Q: The target is a carboxymuconolactone decarboxylase-like domain-containing protein, and the chain shown may be one domain of it. The binder is a nanobody of 116 residues. How does the starting design sit?
Target sequence: MTPDVPDRAALAQLAPRLARLAEETLFGDIWQRPTLSARERSLITLAILASLGWVQQLPWHIAFARQNGLSRDELEELFTHLAFYAGLPAAVTAVGYLPPREEVTPCR
Starting binder sequence: EVQLVESGGGQVETGGSLRLSCQASGSVSSIISVAWFRQRPGKEREFVATIFIKTGSTTYGSSVKGRFTISRDNAKSTVYLQMNSLKPEDTAVYYCYAIALFSESWGQGTQVTVSS

A model of the two together, with the target as the first chain:
């Protein structure tokens, strides 16, 4: 059974220096730099994770991308685009982590 | 673990204003960013605004074009959404959403209704 990705508290106990680097340097500094927006950084990060097969990291980064203003349609387009550079299997795997498409009409 | 509680929803006329609050409890020091999402009738949840807790840096959805302002009060562990110039299209359930390192939490939602 593959271990779950540790949350912040678990990572801080398992590897306190790695947890501090992720919190302070990665998310506290790199992700805050204005040269690339958080939206752009999410596109880059998701493309890398999907292309390298680090699928356990995809759910959290998909959620974070949504916080950074990326829509489901934009994430679908990202993974569709990467199929032509990283391969169809990587793209299909990544799309599997997106929430289902919704077509519900509230009033008819 | 982070728990979120929204408040401040209600009914308001077109052109009016409301301020939503999202109070965080639990492991609040681990929060990277807090966002508001909304779910309009028959639509999927859509991004409204986000704020990075450490720096105060903000991002807004295009549909709220300078009408909404997200802010924070770190001493109170609270994030606010000031909604001005409200339109009937802003009628939705508004959800607070927190991302911490490797975890996420949703609030329960608060209804905002904008009438003519």
């Amino acid at each position: 059974m593959t271990p779950d990705v540790p949350d912040r508290a678990a990572l801080a106990q398992l590897a306190p220096r790695l947890a501090r680097l992720a919190e302070e340097t990665l998310f506290g500094d790199i992700w805050q730099r204005p040269t690339l927006s958080a939206r752009e950084r999410s596109l880059i990060t998701l493309a890398i994770l999907a292309s390298l097969g680090w699928v356990q990291q995809l759910p959290w980064h998909i959620a974070f991308a949504r916080q950074n203003g990326l829509s489901r349609d934009e994430l679908e387009e990202l993974f569709t685009h990467l199929a032509f550079y990283a391969g169809l299997p990587a793209a299909v795997t990544a799309v599997g982590y997106l929430p289902p498409r919704e077509e519900v009409t509230p009033c008819r | 673990e982070v728990q979120l509680v929204e408040s401040g929803g209600g009914q308001v006329e077109t052109g009016g204003s409301l301020r939503l609050s999202c109070q965080a409890s639990g492991s609040v020091s681990s929060i990277i960013s807090v966002a508001w999402f909304r779910q309009r009738p028959g639509k999927e949840r859509e991004f409204v605004a986000t704020i990075f807790i450490k720096t105060g840096s903000t991002t807004y959805g295009s549909s709220v074009k300078g009408r909404f302002t997200i802010s924070r009060d770190n001493a109170k562990s609270t994030v606010y959404l000031q909604m001005n110039s409200l339109k009937p299209e802003d009628t939705a359930v508004y959800y607070c959403y927190a991302i911490a390192l490797f975890s996420e939490s949703w609030g329960q939602g608060t209804q905002v209704t904008v009438s003519s």

A: Every structure here is predicted, and every verdict on binding is computed from those predictions, not measured; whether any design really binds is unknown. Residues are numbered sequentially along each chain. The nanobody lies mainly against target helices, around Arg8, Phe27, Trp60, Phe64 and Gln67. In CDR1, Ile32 rests on Phe27, Trp60 and Phe64, while Ser33 hydrogen-bonds to Gln67. In CDR2, Phe52 covers Gln32, Ala38 and Phe64, and Thr55 hydrogen-bonds to Gln32. In CDR3, Ile99 sits among Trp60, Ala63, Phe64 and Gln67, Leu101 meets Arg8 and Phe27, and Phe102 lies on Val5, Pro6 and Asp7. This is the first current lead.

Q: Trial 1 makes the edit F52L in CDR2. What does the smaller side chain do?

A: F52L is predicted to be tolerated, with affinity about level, so the current lead stays. Phe52 lies against the target's Gln32, Ala38 and Phe64. The variant's pose is too uncertain to show what Leu52 touches. Leucine is smaller and not aromatic but still nonpolar, which may be why little changes.

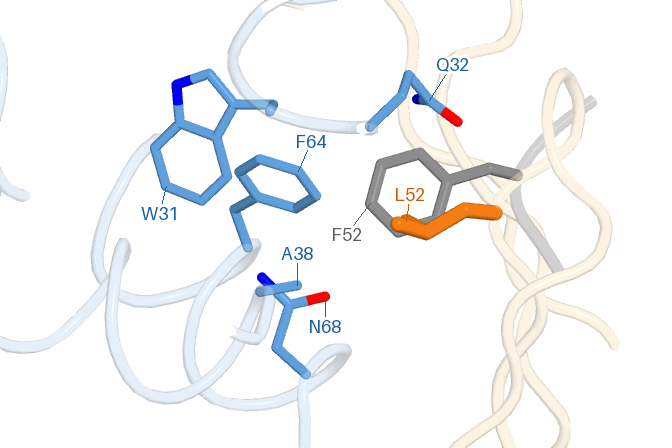
Close-up of F52L, with the old side chain in gray, the new one in orange and the target's Gln32, Ala38 and Phe64 among the residues in blue. Only one of the repeated predictions is pictured each time, with dashes for its possible hydrogen bonds; some don't hold up in repeat predictions, and the text doesn't count them.

Q: Trial 2 puts a charge at the same position, with F52K. How does that fare?

A: It is predicted to bind worse, and Phe52 stays. The phenylalanine's contacts with Gln32, Ala38 and Phe64 are the ones at stake, though the model does not settle on where Lys52 goes. A charged lysine is probably a poor substitute for an aromatic ring beside Ala38 and Phe64.

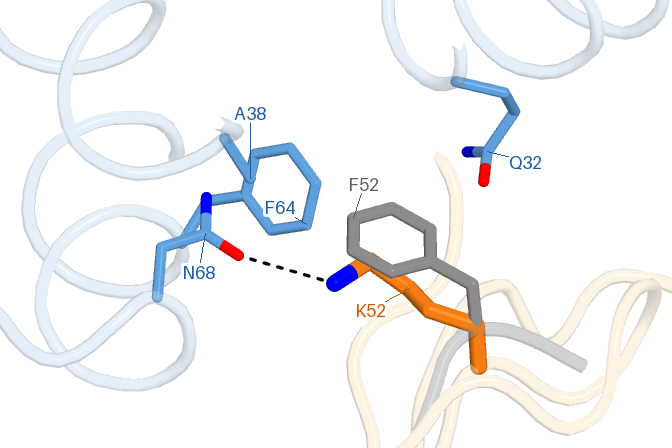
Close-up of F52K, with the target's Gln32, Ala38, Phe64 and Asn68.

Q: Trial 3 pairs S33D in CDR1 with S103N in CDR3. What is the result?

A: Predicted affinity is lower, so neither edit is kept. In the current lead, Ser33 hydrogen-bonds to Gln67 through both its backbone and its side chain, and the backbone of Ser103 bonds to Trp60. The variant's contacts cannot be read reliably. A negative charge at 33 may be unwelcome, but the pair does not show which edit costs more.

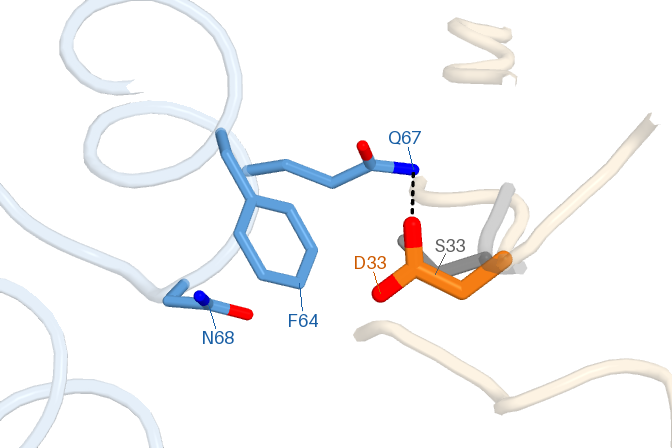
Close-up of S33D, with the target's Phe64, Gln67 and Asn68.

Q: Trial 4 is F102Y in CDR3, which adds one hydroxyl group to the ring. Does it matter?

A: It is predicted to be advantageous, and Tyr102 joins the current lead. Phe102 rested on Val5, Pro6 and Asp7. Tyr102 keeps Val5 and Asp7, gives up Pro6, and reaches Gln57 and Trp60, with a hydrogen bond to Gln57. The likely benefit is a ring that can still pack while its hydroxyl finds a polar partner.

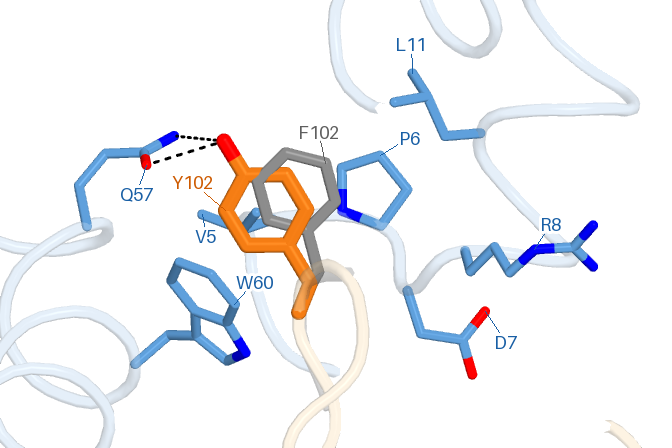
Close-up of F102Y, with the target's Val5, Asp7, Gln57 and Trp60 among the residues drawn.

Q: Trial 5 returns to CDR1 with S33R. Can a long, positive side chain work there?

A: The prediction is much worse binding, and Ser33 remains. That serine is small and hydrogen-bonds to Gln67; no dependable placement emerges for Arg33. Arginine brings both bulk and charge to a spot held by a small neutral residue, which plausibly disturbs the fit.

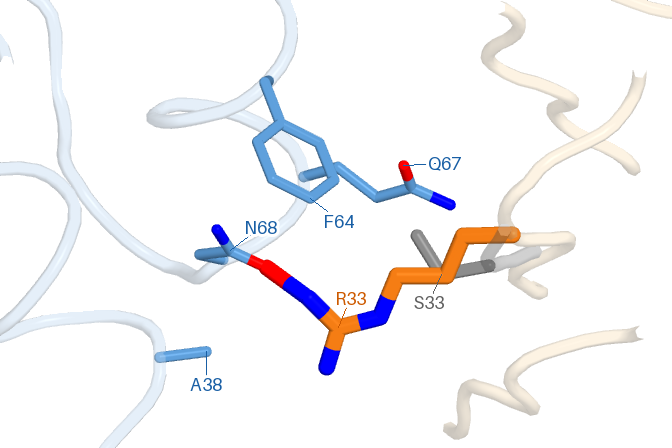
Close-up of S33R, with the target's Ala38, Phe64, Gln67 and Asn68.

Q: Trial 6 is L101D in CDR3. What was the leucine doing, and what follows?

A: L101D is predicted to be severely damaging, and it is dropped. Leu101 packs against Arg8, Ala22, Glu23 and Phe27, and its backbone pairs with the backbone of Arg8. The new contacts are not resolved with confidence. Aspartate is charged where leucine was greasy, and it would sit near the like-charged Glu23, so a loss is unsurprising.

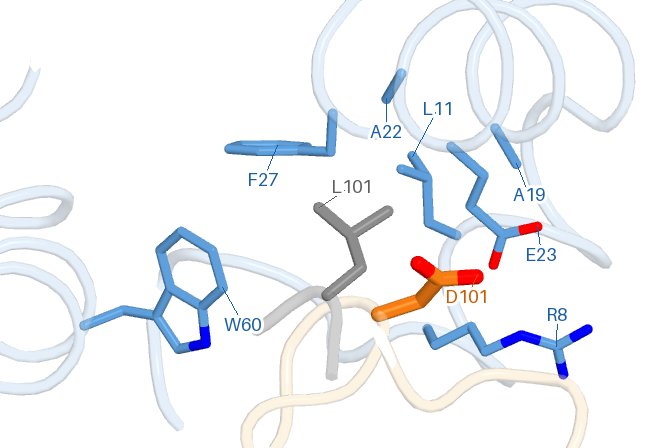
Close-up of L101D, the variant laid onto the earlier design's pose, with the target's Arg8, Ala22, Glu23 and Phe27 among the residues drawn.

Q: Trial 7 is K54Y in CDR2, at a position that only grazes the target. What happens?

A: Predicted affinity is lower, and Lys54 stays. It makes only light contact with Glu24 and Gly28, and Tyr54 has no reliable placement. Losing a positive charge near Glu24 may contribute, but such slight contacts explain little.

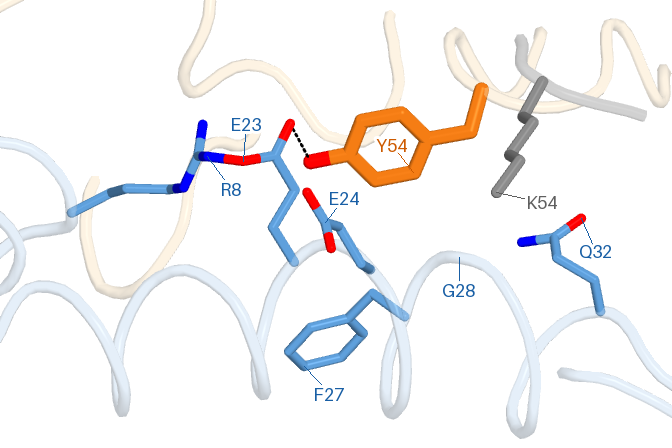
Close-up of K54Y, with the target's Glu24, Gly28 and Gln32 among the residues drawn.

Q: Trial 8 combines S30Q/T50I/L101S/S103N, across all three CDRs. How does the set do?

A: It is predicted to bind far worse, and the current lead is unchanged. Ser30 touches Arg8, Thr50 touches Gln67, Leu101 holds its place by Arg8 and Phe27, and the backbone of Ser103 bonds to Trp60. None of the replacements can be placed with confidence. Serine at 101 is small and polar, so it could hardly replace leucine's packing, yet the blame cannot be divided among four edits.

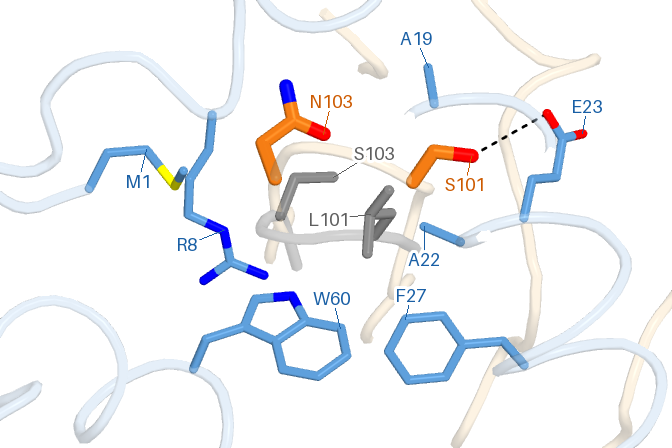
Close-up of L101S and S103N, with the target's Arg8, Ala22, Phe27 and Trp60 among the residues drawn.

Q: Trial 9 tries S30T/I32T/T55V/Y102I together. Is that set any kinder to the interface?

A: No, it is predicted to be heavily damaging, and all four edits are discarded. They touch Ser30 by Arg8, Ile32 among Phe27, Trp60 and Phe64, Thr55 with its hydrogen bond to Gln32, and Tyr102 with its bond to Gln57. The variant's own contacts are unclear. Valine and isoleucine cannot make the side-chain hydrogen bonds of the residues they replace, though no single edit can be held responsible.

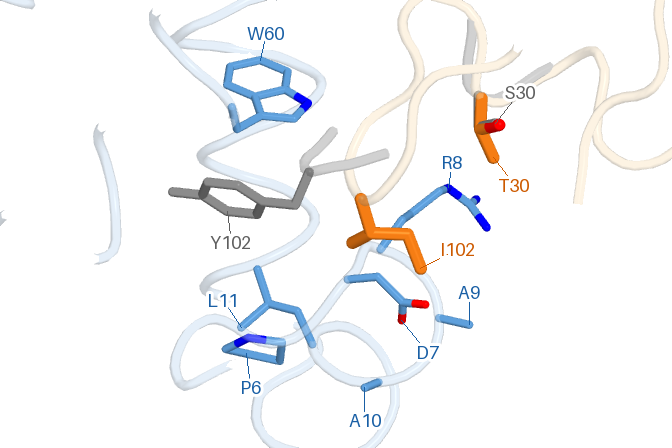
Close-up of Y102I and S30T, the variant laid onto the earlier design's pose, with the target's Asp7, Arg8 and Trp60 among the residues drawn.

Q: Trial 10 edits two neighbors in CDR3, L101T/Y102R. What do the predictions say?

A: Much lower affinity, so Leu101 and Tyr102 both stay. Leu101 packs on Arg8, Ala22, Glu23 and Phe27; Tyr102 covers Val5, Asp7, Gln57 and Trp60. The replacements have no trustworthy pose. The pair gives up a greasy side chain and an aromatic one at once, a plausible cost that cannot be split between them.

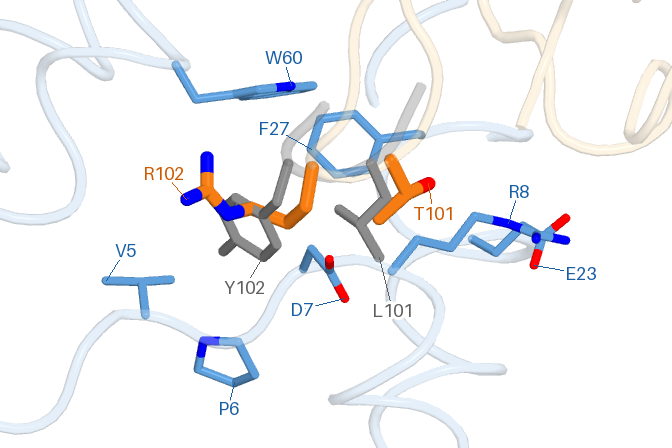
Close-up of Y102R and L101T, with the target's Val5, Asp7, Arg8, Phe27 and Trp60 among the residues drawn.

Q: Trial 11 is E104I, late in CDR3. What does replacing the acid do?

A: It is predicted to bind better, and Ile104 enters the current lead. Glu104 only brushed Ala63, whereas Ile104 packs on Ala63 and Arg108. Elsewhere Tyr97 loses its backbone hydrogen bond to Gln67 and its packing there. Removing a charge from beside nonpolar Ala63 probably helps more than those losses hurt.

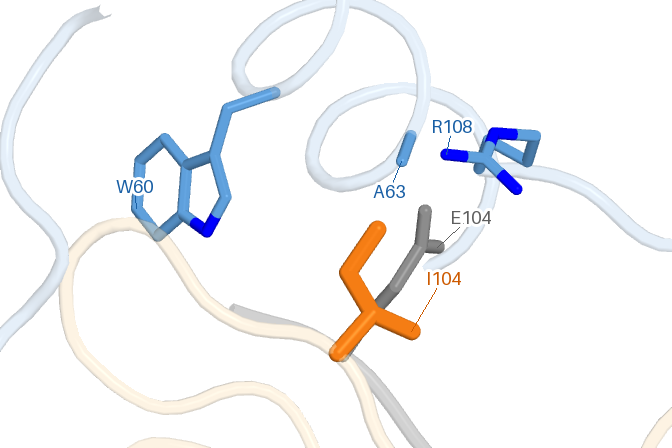
Close-up of E104I, with the target's Trp60, Ala63 and Arg108.

Q: Trial 12 rewrites much of CDR3 with Y97W/I99M/A100L/L101P. Where does that lead?

A: To a large predicted gain, and all four edits are carried forward. Tyr97 made only glancing contact; Trp97 packs on Ala63 and regains the backbone bond to Gln67. Met99 keeps every contact of Ile99. Leu100 adds packing on Arg8 while its backbone still bonds to Trp60. Pro101 keeps the backbone pairing with Arg8 and the packing on Phe27, trading Ala22 for Glu23. Glu1 also gains a salt bridge with Arg8, while Tyr102 loses Gln57 and Trp60. Added nonpolar surface is a reasonable explanation, but the credit belongs to the group.

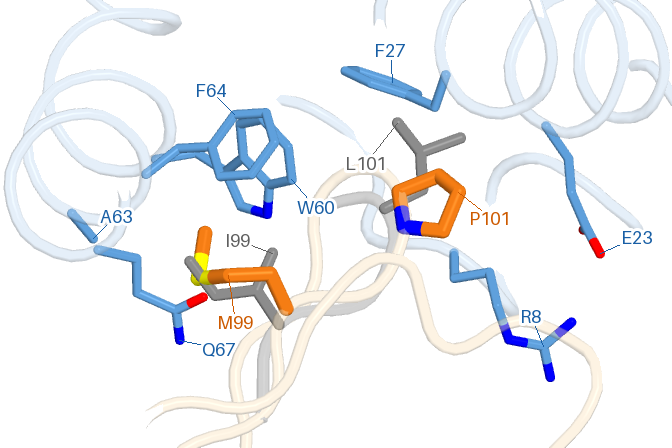
Close-up of L101P and I99M, with the target's Arg8, Phe27, Trp60, Ala63 and Phe64 among the residues drawn.

Q: Trial 13 is S27V/V34L/T59S/P101L, which brings leucine back at 101. Does the new lead accept it?

A: The set is predicted to bind far worse, and none of it is kept. Val27 packs on Arg8 but loses Ser27's hydrogen bond to it. Leu34 brushes Gln67 much as Val34 did, and Ser59 loses a light touch on Asn68. Leu101 keeps Pro101's contacts and recovers Ala22. Ser30 and Thr50 also lose hydrogen bonds, to Glu23 and Gln67. These changes seem too modest to explain so large a drop, and no one edit is isolated.

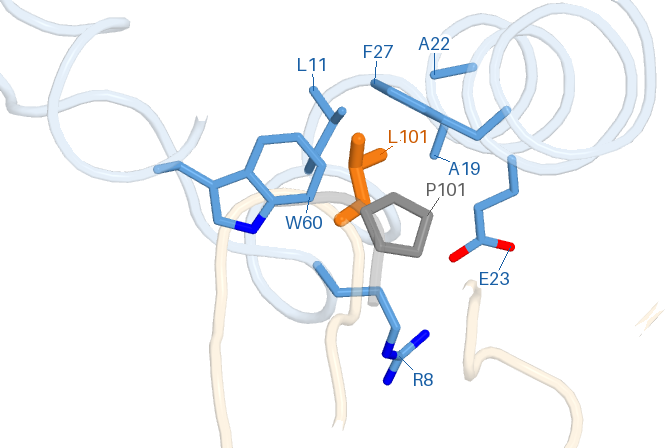
Close-up of P101L, with the target's Arg8, Ala22, Glu23 and Phe27 among the residues drawn.

Q: Trial 14 repeats F52K, now in the changed background. Does the context alter the answer?

A: It is again predicted to bind worse, and Phe52 stays. This time the contacts are visible: Lys52 leaves Gln32, Ala38 and Phe64, and instead packs on and hydrogen-bonds to Asn68. Ile32 also loses Phe27. One polar contact probably does not repay the lost nonpolar packing.

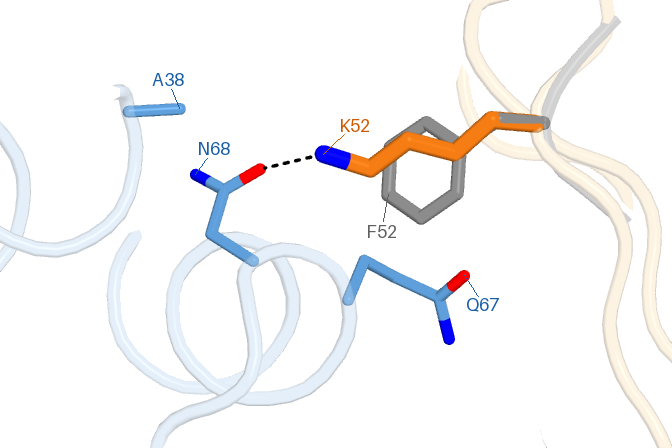
Close-up of F52K, the old binder laid onto the new pose, with the target's Ala38, Gln67 and Asn68.

Q: Trial 15 is V34Y/P101R, one edit in CDR1 and one in CDR3. What is the outcome?

A: Binding is predicted to be far worse, so both are rejected. Val34 barely meets Gln67, while Pro101 packs on Arg8, Glu23 and Phe27. The variant's contacts are not dependable. Arg101 would bring positive charge close to the target's Arg8, a possible source of repulsion, but the larger Tyr34 could be at fault too.

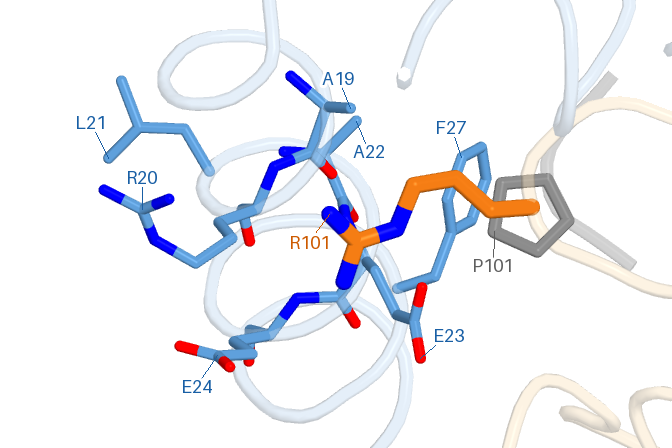
Close-up of P101R, the variant laid onto the earlier design's pose, with the target's Ala22, Glu23 and Phe27 among the residues drawn.

Q: Trial 16 is S30D in CDR1, by itself. Arg8 and Glu23 are both close, so which one dominates?

A: S30D is predicted to be severely damaging, and Ser30 remains. Ser30 hydrogen-bonds to Glu23. Asp30 does form a salt bridge with Arg8, but it also places a negative charge close to Glu23, and Glu1 loses its contacts with Arg8 and Ala9. Repulsion from Glu23 likely outweighs the new attraction.

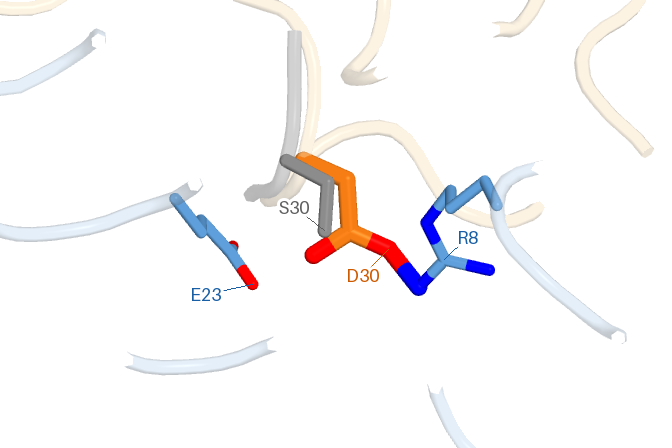
Close-up of S30D, with the target's Arg8 and Glu23.

Q: Trial 17 groups S30Y/A35N/T55Q/Y102V. How does the current lead take it?

A: Badly: predicted affinity is far lower, and nothing is carried over. The set replaces Ser30 and its bond to Glu23, Ala35 on Gln67, Thr55 and its bond to Gln32, and Tyr102 on Asp7, Leu11 and Phe27. None of the new side chains is placed reliably. Three of them are larger and Val102 is smaller than what it replaces, so a poorer fit is plausible, with the shares unknown.

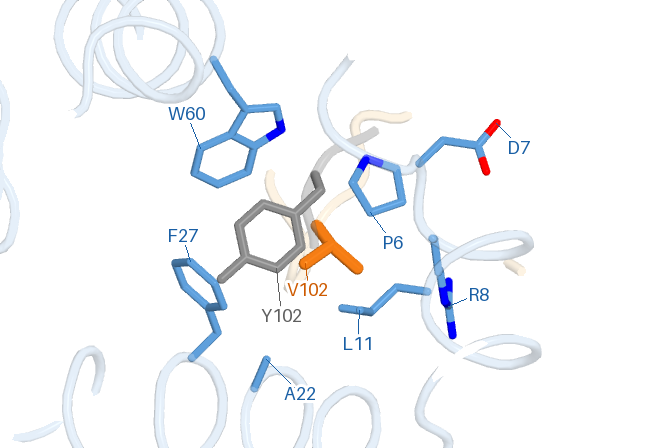
Close-up of Y102V, with the target's Asp7, Leu11 and Phe27 among the residues drawn.

Q: Trial 18 is T55S/I104S, in CDR2 and CDR3. What do two serines do?

A: Together they are predicted to be advantageous, and both join the current lead. Ser55 keeps Thr55's hydrogen bond and packing on Gln32 and adds a backbone bond to it. Ile104 had been packing on Trp60, and Ser104 makes no steady contact. Phe52 gains Asn68. The closer hold on Gln32 may be what helps, but the edits are not separated. Position 104 is still uncharged.

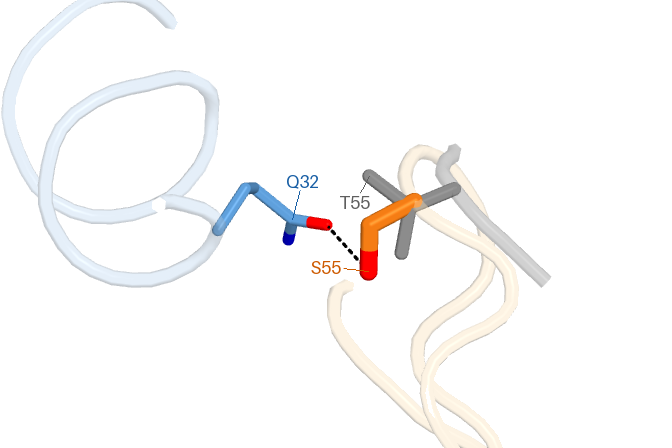
Close-up of T55S, with the target's Gln32.

Q: Trial 19 is S30L/I32N, both in CDR1. What becomes of that edge?

A: The pair is predicted to bind far worse, and the current lead holds. Leu30 packs on Arg8 and Glu23 but lacks Ser30's hydrogen bond to Glu23. Asn32 keeps only Phe27, where Ile32 also covered Trp60 and Phe64. Polar asparagine probably suits that greasy patch poorly, though Leu30 may share the cost.

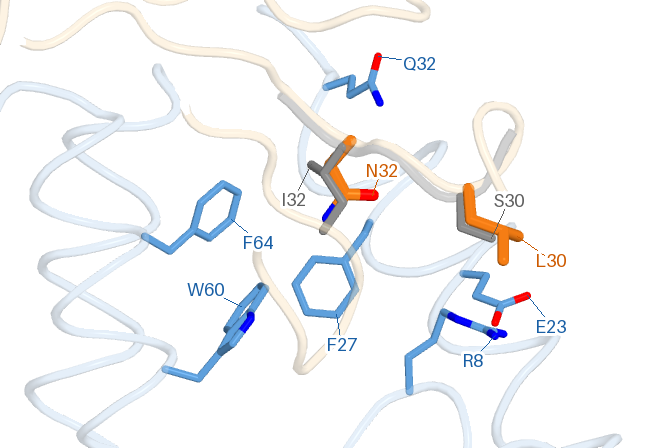
Close-up of I32N and S30L, with the target's Arg8, Glu23, Phe27, Trp60 and Phe64 among the residues drawn.

Q: Which design stands as the best overall, and what does it carry?

A: It is the one from trial 18, with Y97W, I99M, A100L, L101P, F102Y, T55S and E104S relative to the start. Its predicted affinity is far higher than the starting design's, and its interface is modelled with confidence.
Final binder sequence: EVQLVESGGGQVETGGSLRLSCQASGSVSSIISVAWFRQRPGKEREFVATIFIKSGSTTYGSSVKGRFTISRDNAKSTVYLQMNSLKPEDTAVYYCWAMLPYSSSWGQGTQVTVSS

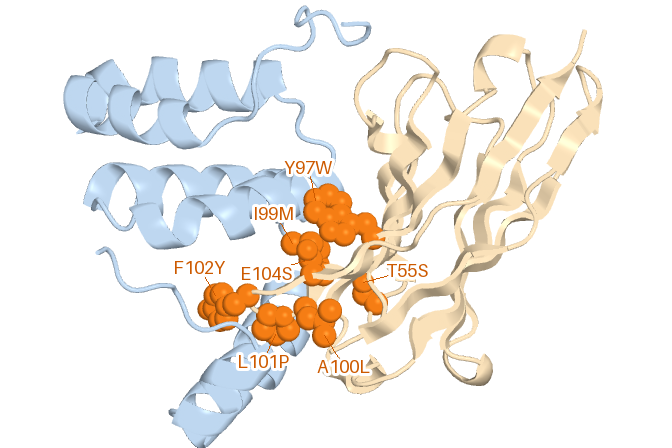
The whole final complex, with the target in pale blue, the binder in pale orange and the side chains that differ from the start as orange spheres.

Q: What, then, does this target want from a binder?

A: The predictions favor nonpolar side chains over the patch formed by Phe27, Trp60, Ala63 and Phe64. Ile32 and Met99 serve it in the final design, and Phe52 covers its Phe64 side. At 52, leucine is tolerated but lysine is worse in both backgrounds. At 32, threonine and asparagine appear only in losing groups.

Next to Arg8 and Phe27, position 101 suits leucine or, alongside its three partner edits, proline. Aspartate alone is far worse there, and serine, threonine and arginine all fall in losing sets. Position 102 favors tyrosine over phenylalanine. Trp97, Met99 and Leu100 are supported only as part of a group.

Small polar residues suit the edges: Ser30 by Glu23, Ser33 by Gln67, and Ser55 or Thr55 by Gln32. The clearest things to avoid are aspartate at 30 and arginine at 33, each far worse alone. At 104, losing the glutamate is favored, since isoleucine helps alone and serine is accepted alongside T55S. Light contact is no license for change either: Lys54 hardly touches the target when K54Y is tried, yet that edit is predicted to be worse.